A single leucine sits in the middle of this site on the CopZ zinc binding domain-containing protein from Nitratiruptor. It offers a binder a greasy side chain to cover and a backbone carbonyl to hydrogen-bond with, and charged residues lie all around it.

The target sequence: MQFFIPNHCPKCQGEGKKIKFENLLCNLKDIASLDRGKTYYFCKNRECEVVYFSGLEIFTNSDLFRKTAYKSTEKDATICFCFGYKVEDADQKHFEEYLIKKSNFCACSIRNPSGKCCKKLFETFLELPS

The starting minibinder, 74 residues long: NEEEEKKLEEKSMDLLIEMKKEAYRAYKNGEKYSKKKVDKLKKKLDEIAEENPKSMSVKALAEVIKEMLELLVN

Predicted structure:
């Protein structure tokens, strides 16, 4: 099936979130295929492997310098790209530290692949049984 | 001023693109990156950030430079 809706993920068909171009520049290893005139989206489905897409072009965690914990539960996946917290760092002490840092500085729209604050994502890893 | 902020973001983005091209070229070929080229680009980005301390976009892009430099040492 080659048909797609521009703002819907070609893999899971979920509606994506429009992402600033500099967000892609921050997070992708290879930028050769990027086109400043195209619109790029973040795939909001945590069960889907796709992180970013534009039309049929997709990027997954393997294409990022740092894997996003939005798409992975691996210990080295990054929860907060602004401050570098990983899944292995997810505990109450680090979460409280994150809240203090967030109050002083936040560039979520550019740094986090989702373009949003990572507070809710961080909380999901505090609640996971280990 | 929205128009001025957008132009600063585009200038910073152009510099970041050049840095990422060098970083990826060196990584892909198993080579060291050009310190002279990277230092020149970093200096220009730092100057923009210093002249525009209230711009969160410029500050965020400047921090990305630091992270990319760490990846180049890989």
């Amino acid at each position: 099936m080659q048909f797609f809706i521009p703002n819907h993920c070609p893999k899971c068909q979920g509606e994506g979130k429009k992402i600033k171009f500099e967000n892609l520049l921050c997070n992708l290893k290879d930028i050769a295929s990027l086109d400043r005139g195209k619109t790029y989206y973040f795939c909001k489905n945590r069960e889907c492997e796709v992180v970013y897409f534009s039309g049929l072009e997709i990027f997954t965690n393997s294409d990022l310098f740092r894997k996003t914990a939005y798409k992975s539960t691996e210990k080295d996946a990054t929860i907060c790209f602004c401050f570098g917290y990983k899944v292995e760092d997810a505990d109450q002490k680090h979460f409280e530290e994150y809240l203090i840092k967030k109050s002083n500085f936040c560039a979520c729209s550019i740094r986090n692949p989702s373009g949003k604050c990572c507070k809710k994502l961080f909380e999901t890893f505090l609640e996971l049984p280990s | 001023n929205e128009e001025e902020e957008k132009k600063l973001e585009e200038k910073s983005m152009d510099l970041l693109i050049e840095m990422k091209k060098e970083a990826y070229r060196a990584y892909k070929n198993g080579e060291k990156y050009s310190k002279k080229k990277v230092d020149k680009l970093k200096k220009k980005l730092d100057e923009i950030a210093e002249e525009n301390p209230k711009s969160m976009s410029v500050k965020a892009l400047a921090e990305v430079i630091k992270e990319m430099l760490e990846l180049l040492v890989n």

The binder meets the site with its first and third helices. All structures and binding outcomes here come from computed models of the complex, with nothing measured. Each design is made from the best one so far, called the reference, and is compared with it.

## Design 1: E63D

Glu63, on binder helix 3, only grazes target Arg111, and E63D shortens it by one carbon. The likely effect is that binding gets neither stronger nor weaker.

Asp63 grazes the same arginine, while binder Ala60 loses contact with target Ile110. Keeping the charge at a marginal position probably changes little. The starting binder remains the reference.

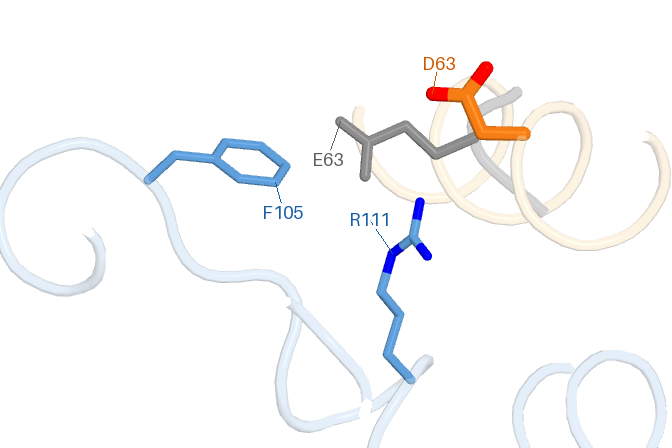
E63D, with the old side chain in gray, the new one in orange, and target Phe105 and Arg111 in blue. Each close-up shows one of several predicted models, with close polar atoms joined by dashes; a bond that most other predictions lack is treated as absent in the text.

## Design 2: D14S

On helix 1, D14S puts serine in place of an aspartate that forms a salt bridge with target Arg36. The predicted result for binding is a loss relative to the reference.

The complex cannot be modelled with confidence, so the new contacts are unknown. A neutral serine presumably cannot make up for the charge pair.

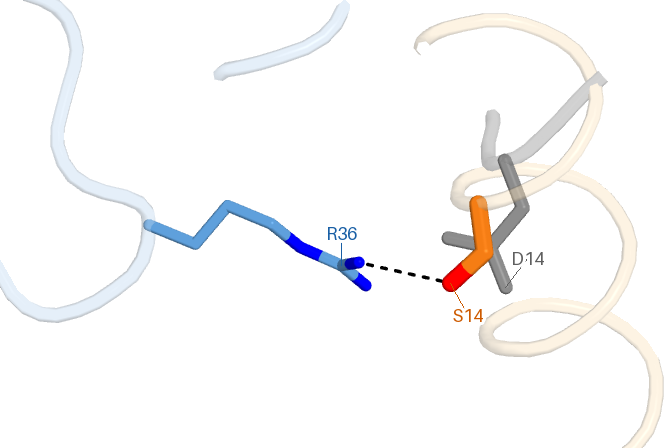
D14S beside target Arg36.

## Design 3: L61D+E63R

Binder Leu61 rests against target Glu22, and Glu63 skims target Arg111. For this binder, L61D+E63R is predicted to hinder binding.

No reliable binding arrangement emerges. Each replacement could bring like charges together, Asp61 with Glu22 and Arg63 with Arg111, but their effects cannot be separated.

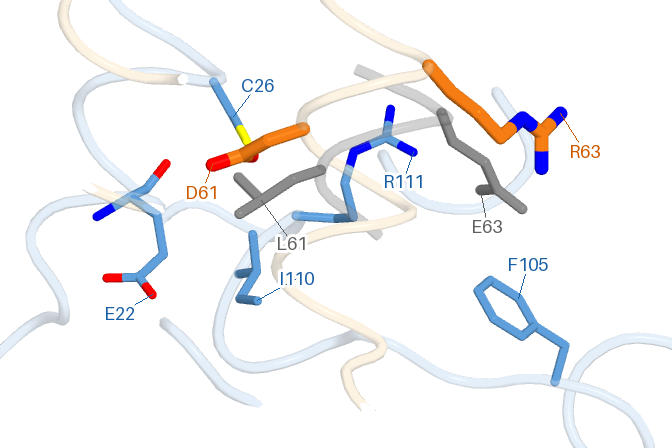
L61D+E63R laid onto the earlier design's pose, with target Glu22, Ile110 and Arg111 among the residues drawn.

## Design 4: V64R

Val64, on helix 3, nestles against target Cys26 and Arg111. Should V64R be adopted, the target is expected to be held more weakly.

The model leaves the binder's placement uncertain. A long, positive side chain is probably a poor fit for a valine-sized space beside a target arginine.

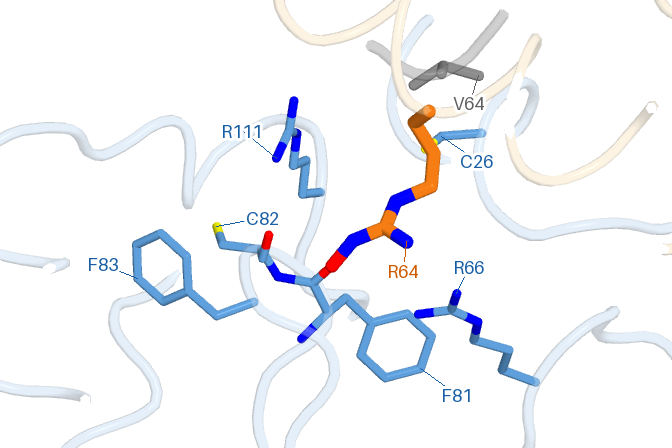
V64R among target residues including Cys26, Arg66 and Arg111.

## Design 5: I17W+E63I

Binder Ile17 lies against Leu25, the target's central leucine, and against Arg36, while Glu63 has its light touch on target Arg111. Think of I17W+E63I as a predicted downgrade to binding.

There is no trustworthy structure to inspect. Tryptophan may be too bulky for the space over Leu25, though losing the charge at position 63 could also matter.

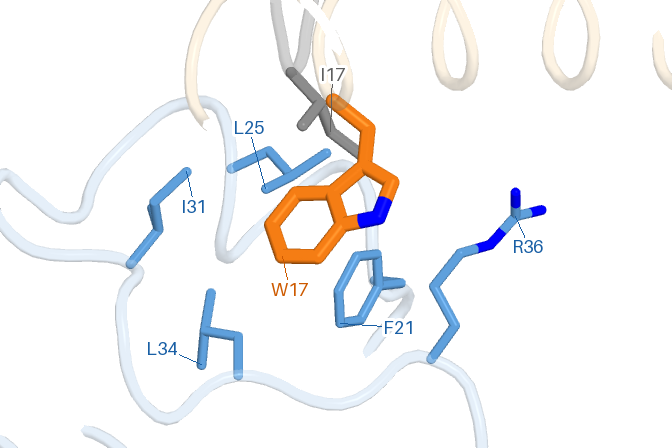
I17W with target Phe21, Leu25, Ile31, Leu34 and Arg36.

## Design 6: E9T

E9T replaces a helix 1 glutamate that has no lasting contact with the target. The likely effect is that binding gets stronger.

Thr9 just reaches target Glu22. Binder Ile17 gains contact with target Ile31, while binder Met13 loses target Phe21. With the threonine touching so little, the benefit may come from removing a negative charge near Glu22. E9T is carried forward in the new reference.

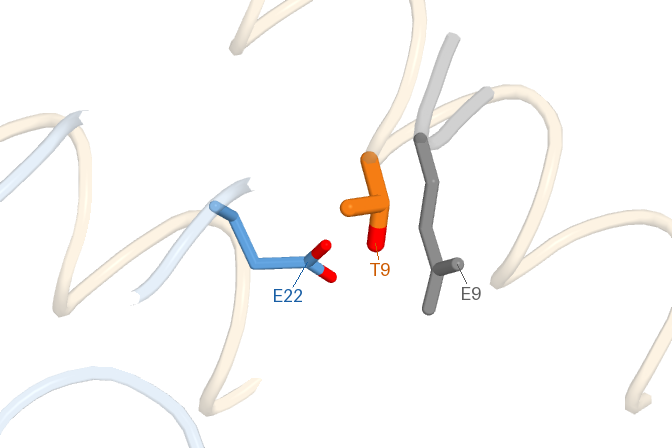
E9T beside target Glu22.

## Design 7: Y27I+S57K

Tyr27, on helix 1, makes no consistent contact with the target, and Ser57, on helix 3, brushes target Ile110. For Y27I+S57K, the computed result is a loss of binding relative to the reference.

Ile27 also stays off the target. Lys57 leans on Ile110 and comes close to the target's positively charged Lys20. These contacts alone do not settle which replacement is responsible, and the pair is set aside.

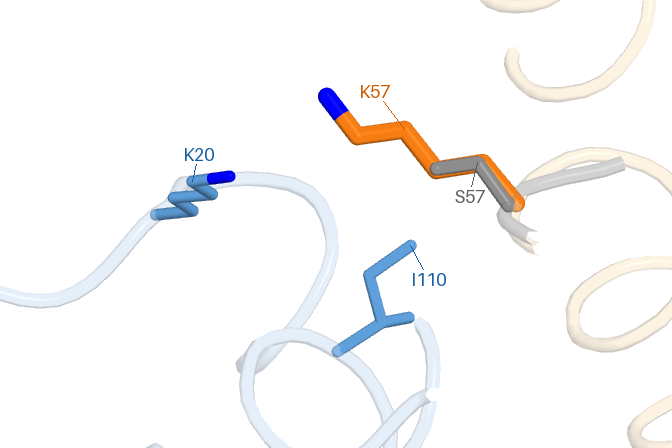
S57K with target Lys20 and Ile110.

## Design 8: E67W

Glu67, on helix 3, forms salt bridges with target Arg66 and Arg111. For this binder, E67W is predicted to hinder binding severely.

The binder no longer finds a convincing position in the model. Tryptophan brings bulk and no charge to a spot between arginines, which plausibly explains the large loss.

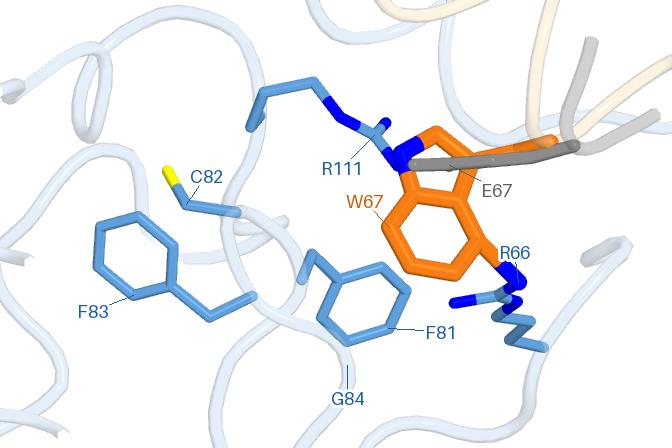
E67W with target Arg66, Arg111 and the stretch from Phe81 to Gly84.

## Design 9: S57K

Here S57K comes alone, replacing the serine that brushes target Ile110. Should it be adopted, the target is expected to be held far more tightly.

Lys57 lies along Ile110 and is still near target Lys20, but it now forms a salt bridge with target Glu22, which probably outweighs the repulsion. Binder Met13 regains target Phe21, binder Met68 meets target Lys29, and binder Val64 trades target Arg111 for Phe65.

Design 7 differs only by Y27I, so that replacement accounts for its loss, perhaps by disturbing the binder's own helix packing. The reference now carries E9T+S57K.

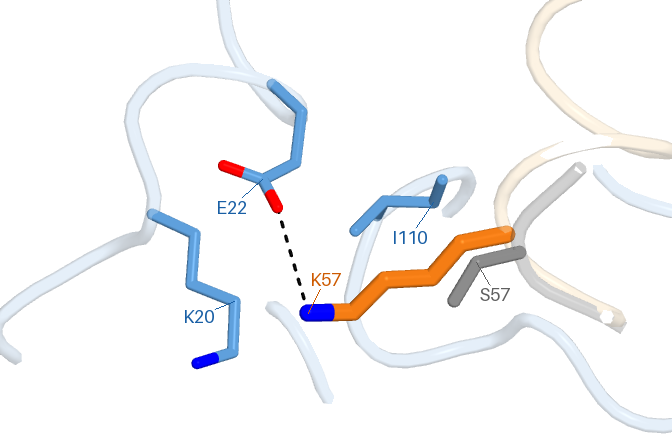
S57K with target Lys20, Glu22 and Ile110.

## Design 10: M13K+I17T

On helix 1, Met13 covers target Phe21, Glu22 and Leu25, and Ile17 covers Leu25 and Ile31. Think of M13K+I17T as a downgrade to modelled binding.

Lys13 forms a salt bridge with Glu22 but leaves Phe21 and Leu25, and Thr17 hardly reaches the target. Among other shifts, binder Leu16 also loses Leu25. The new charge pair seems not to repay the lost hydrophobic cover, though neither replacement can be blamed alone.

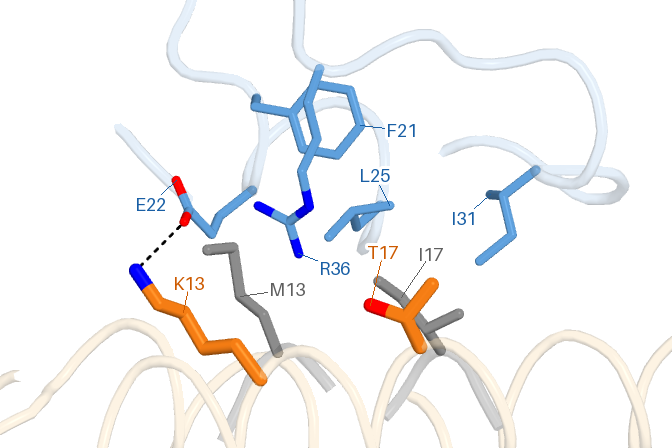
M13K+I17T with target Phe21, Glu22, Leu25, Ile31 and Arg36.

## Design 11: M56E

Binder Met56 rests on Phe105, in a target loop. The likely effect of M56E is that binding gets weaker.

Glu56 keeps that contact and adds a hydrogen bond to the backbone of target Cys106. Other contacts rearrange, and those gained with Phe21, Phe65 and Lys29 in design 9 disappear. Holding a charge against an aromatic ring may cost more than the hydrogen bond returns.

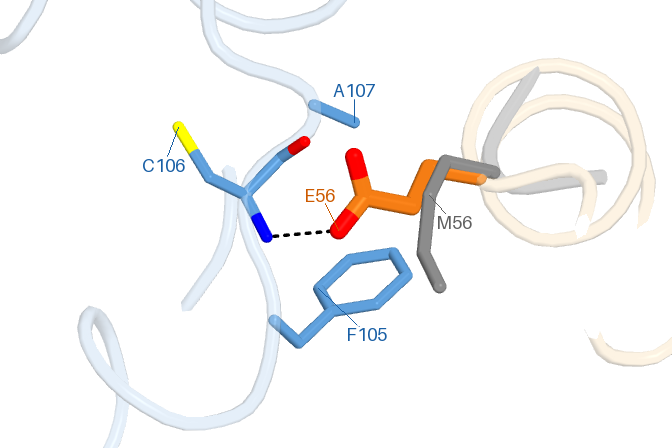
M56E with target Phe105, Cys106 and Ala107.

## Design 12: I17V

I17V trims one carbon from the isoleucine that sits on target Leu25 and Ile31. The predicted result for binding is a large loss relative to the reference.

Val17 touches the same residues. Binder Met13 swaps target Phe21 for Arg36, and binder Val64 loses target Phe65. Looser packing is possible, but the contacts do not explain a drop this large.

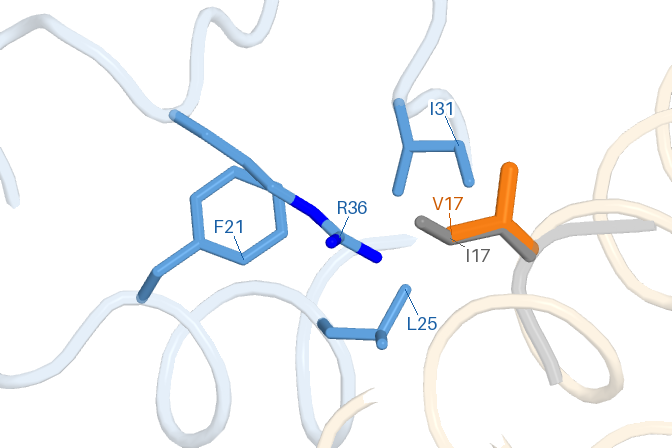
I17V with target Phe21, Leu25, Ile31 and Arg36.

## Design 13: Y24D

Binder Tyr24 lies across Lys29 and Asp30 in a target loop. For this binder, Y24D is expected to hinder binding greatly.

The modelled complex is too uncertain to give contacts. Aspartate gives up the broad ring and would put a negative charge near Asp30, and both changes probably hurt.

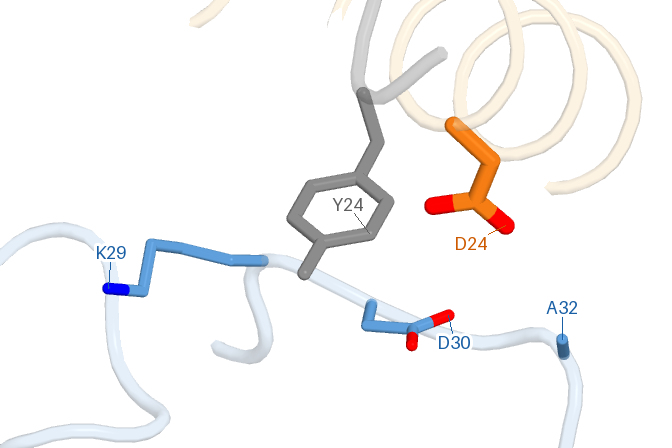
Y24D laid onto the earlier design's pose, with target Lys29, Asp30 and Ala32.

## Design 14: K20G+A60G

The binder's own Lys20 hydrogen-bonds to the backbone of target Leu25 and Leu28 and touches Ile31. Binder Ala60 fits against target Ile110 and Arg111. Should K20G+A60G be adopted, the target is predicted to be held far more weakly.

No dependable structure results. Glycine removes the side chains behind these contacts and tends to destabilize helices, so either replacement could be responsible.

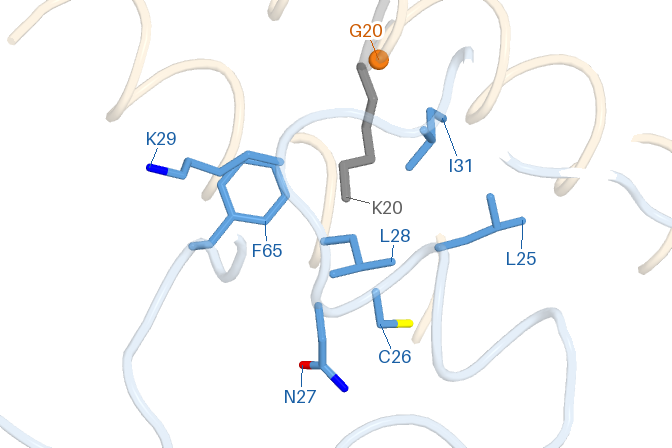
K20G with target Leu25 through Lys29, Ile31 and Phe65.

## Design 15: E10Y+E67D

Binder Glu10 makes glancing contact with target Arg36, and Glu67 pairs with target Arg66 and Arg111. Think of E10Y+E67D as a major downgrade to predicted binding.

Tyr10 still skims Arg36, and Asp67 keeps the salt bridges. However, binder Met68 and Leu72 lose target Lys29, and target Phe65 exchanges binder Val64 for binder Lys20. The shorter acid may pull helix 3 out of place, but a cost from the tyrosine cannot be excluded.

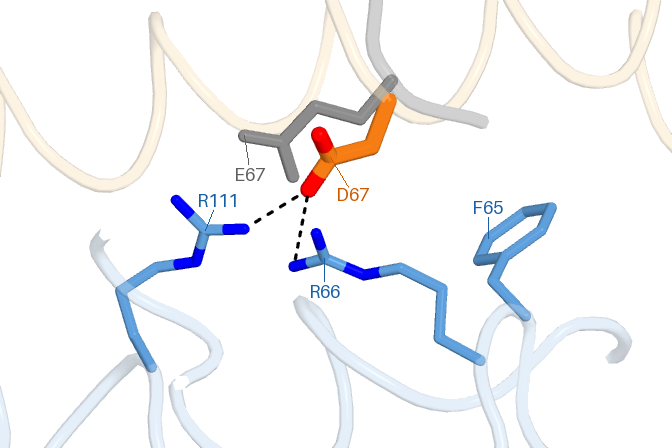
E67D with target Phe65, Arg66 and Arg111.

## Design 16: Y24W+L71V

Y24W+L71V enlarges the ring over target Lys29 and Asp30 and shortens a helix 3 leucine that contacts target Phe65 and Arg66. The likely effect is that binding gets stronger.

Trp24 keeps the tyrosine's contacts and adds a hydrogen bond to Asp30. Val71 retains only Phe65, and binder Leu72 leaves Lys29 and Phe65. The larger ring and its hydrogen bond are a plausible source of the gain, although neither replacement is tested alone. Both are kept.

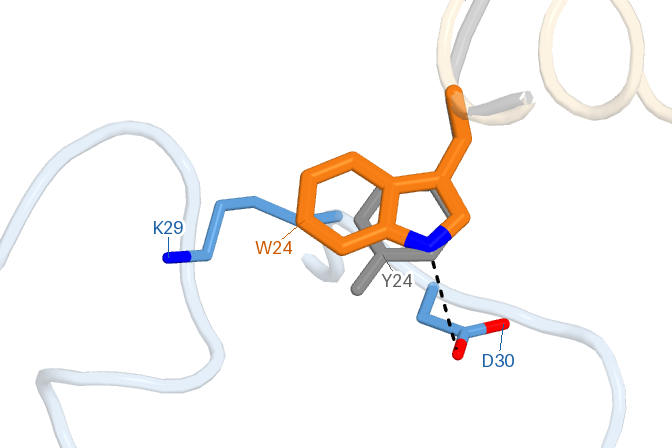
Y24W with target Lys29 and Asp30.

## What this target wants

The best design overall carries E9T+Y24W+S57K+L71V and is predicted to bind far better than the starting binder.

Its sequence: NEEEEKKLTEKSMDLLIEMKKEAWRAYKNGEKYSKKKVDKLKKKLDEIAEENPKSMKVKALAEVIKEMLEVLVN

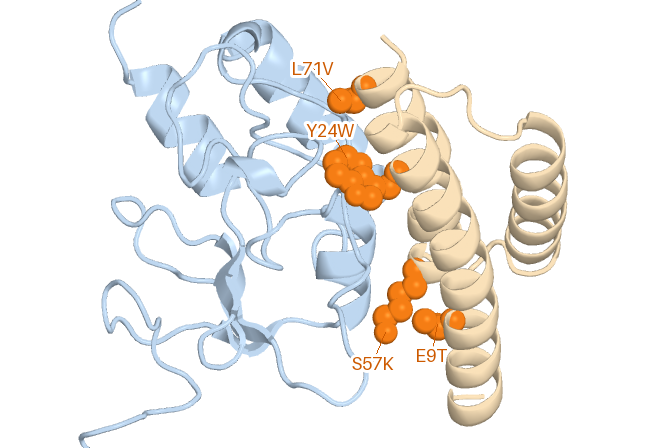
The final complex, with the target in pale blue, the binder in pale orange and the side chains that differ from the start as orange spheres.

On binder helix 1, the predictions favor hydrophobic cover for target Leu25 from Met13, Leu16 and Ile17, with isoleucine strongly preferred to valine at 17. They also favor Asp14 opposite target Arg36 and a large aromatic residue at 24 over target Lys29 and Asp30. The best design keeps binder Lys20 bonded to the target backbone.

On helix 3, they favor Glu67 between target Arg66 and Arg111, methionine at 56 against target Phe105, and compact nonpolar residues at 64 and probably 60. Around target Glu22, the preferred partners are a lysine at 57 and, from helix 1, a neutral threonine at 9.

The models argue against adding charge at hydrophobic contacts, placing acids near target Glu22 or Asp30, and stripping contact residues down to glycine. They also favor keeping binder Tyr27, which appears to matter even without a steady contact with the target.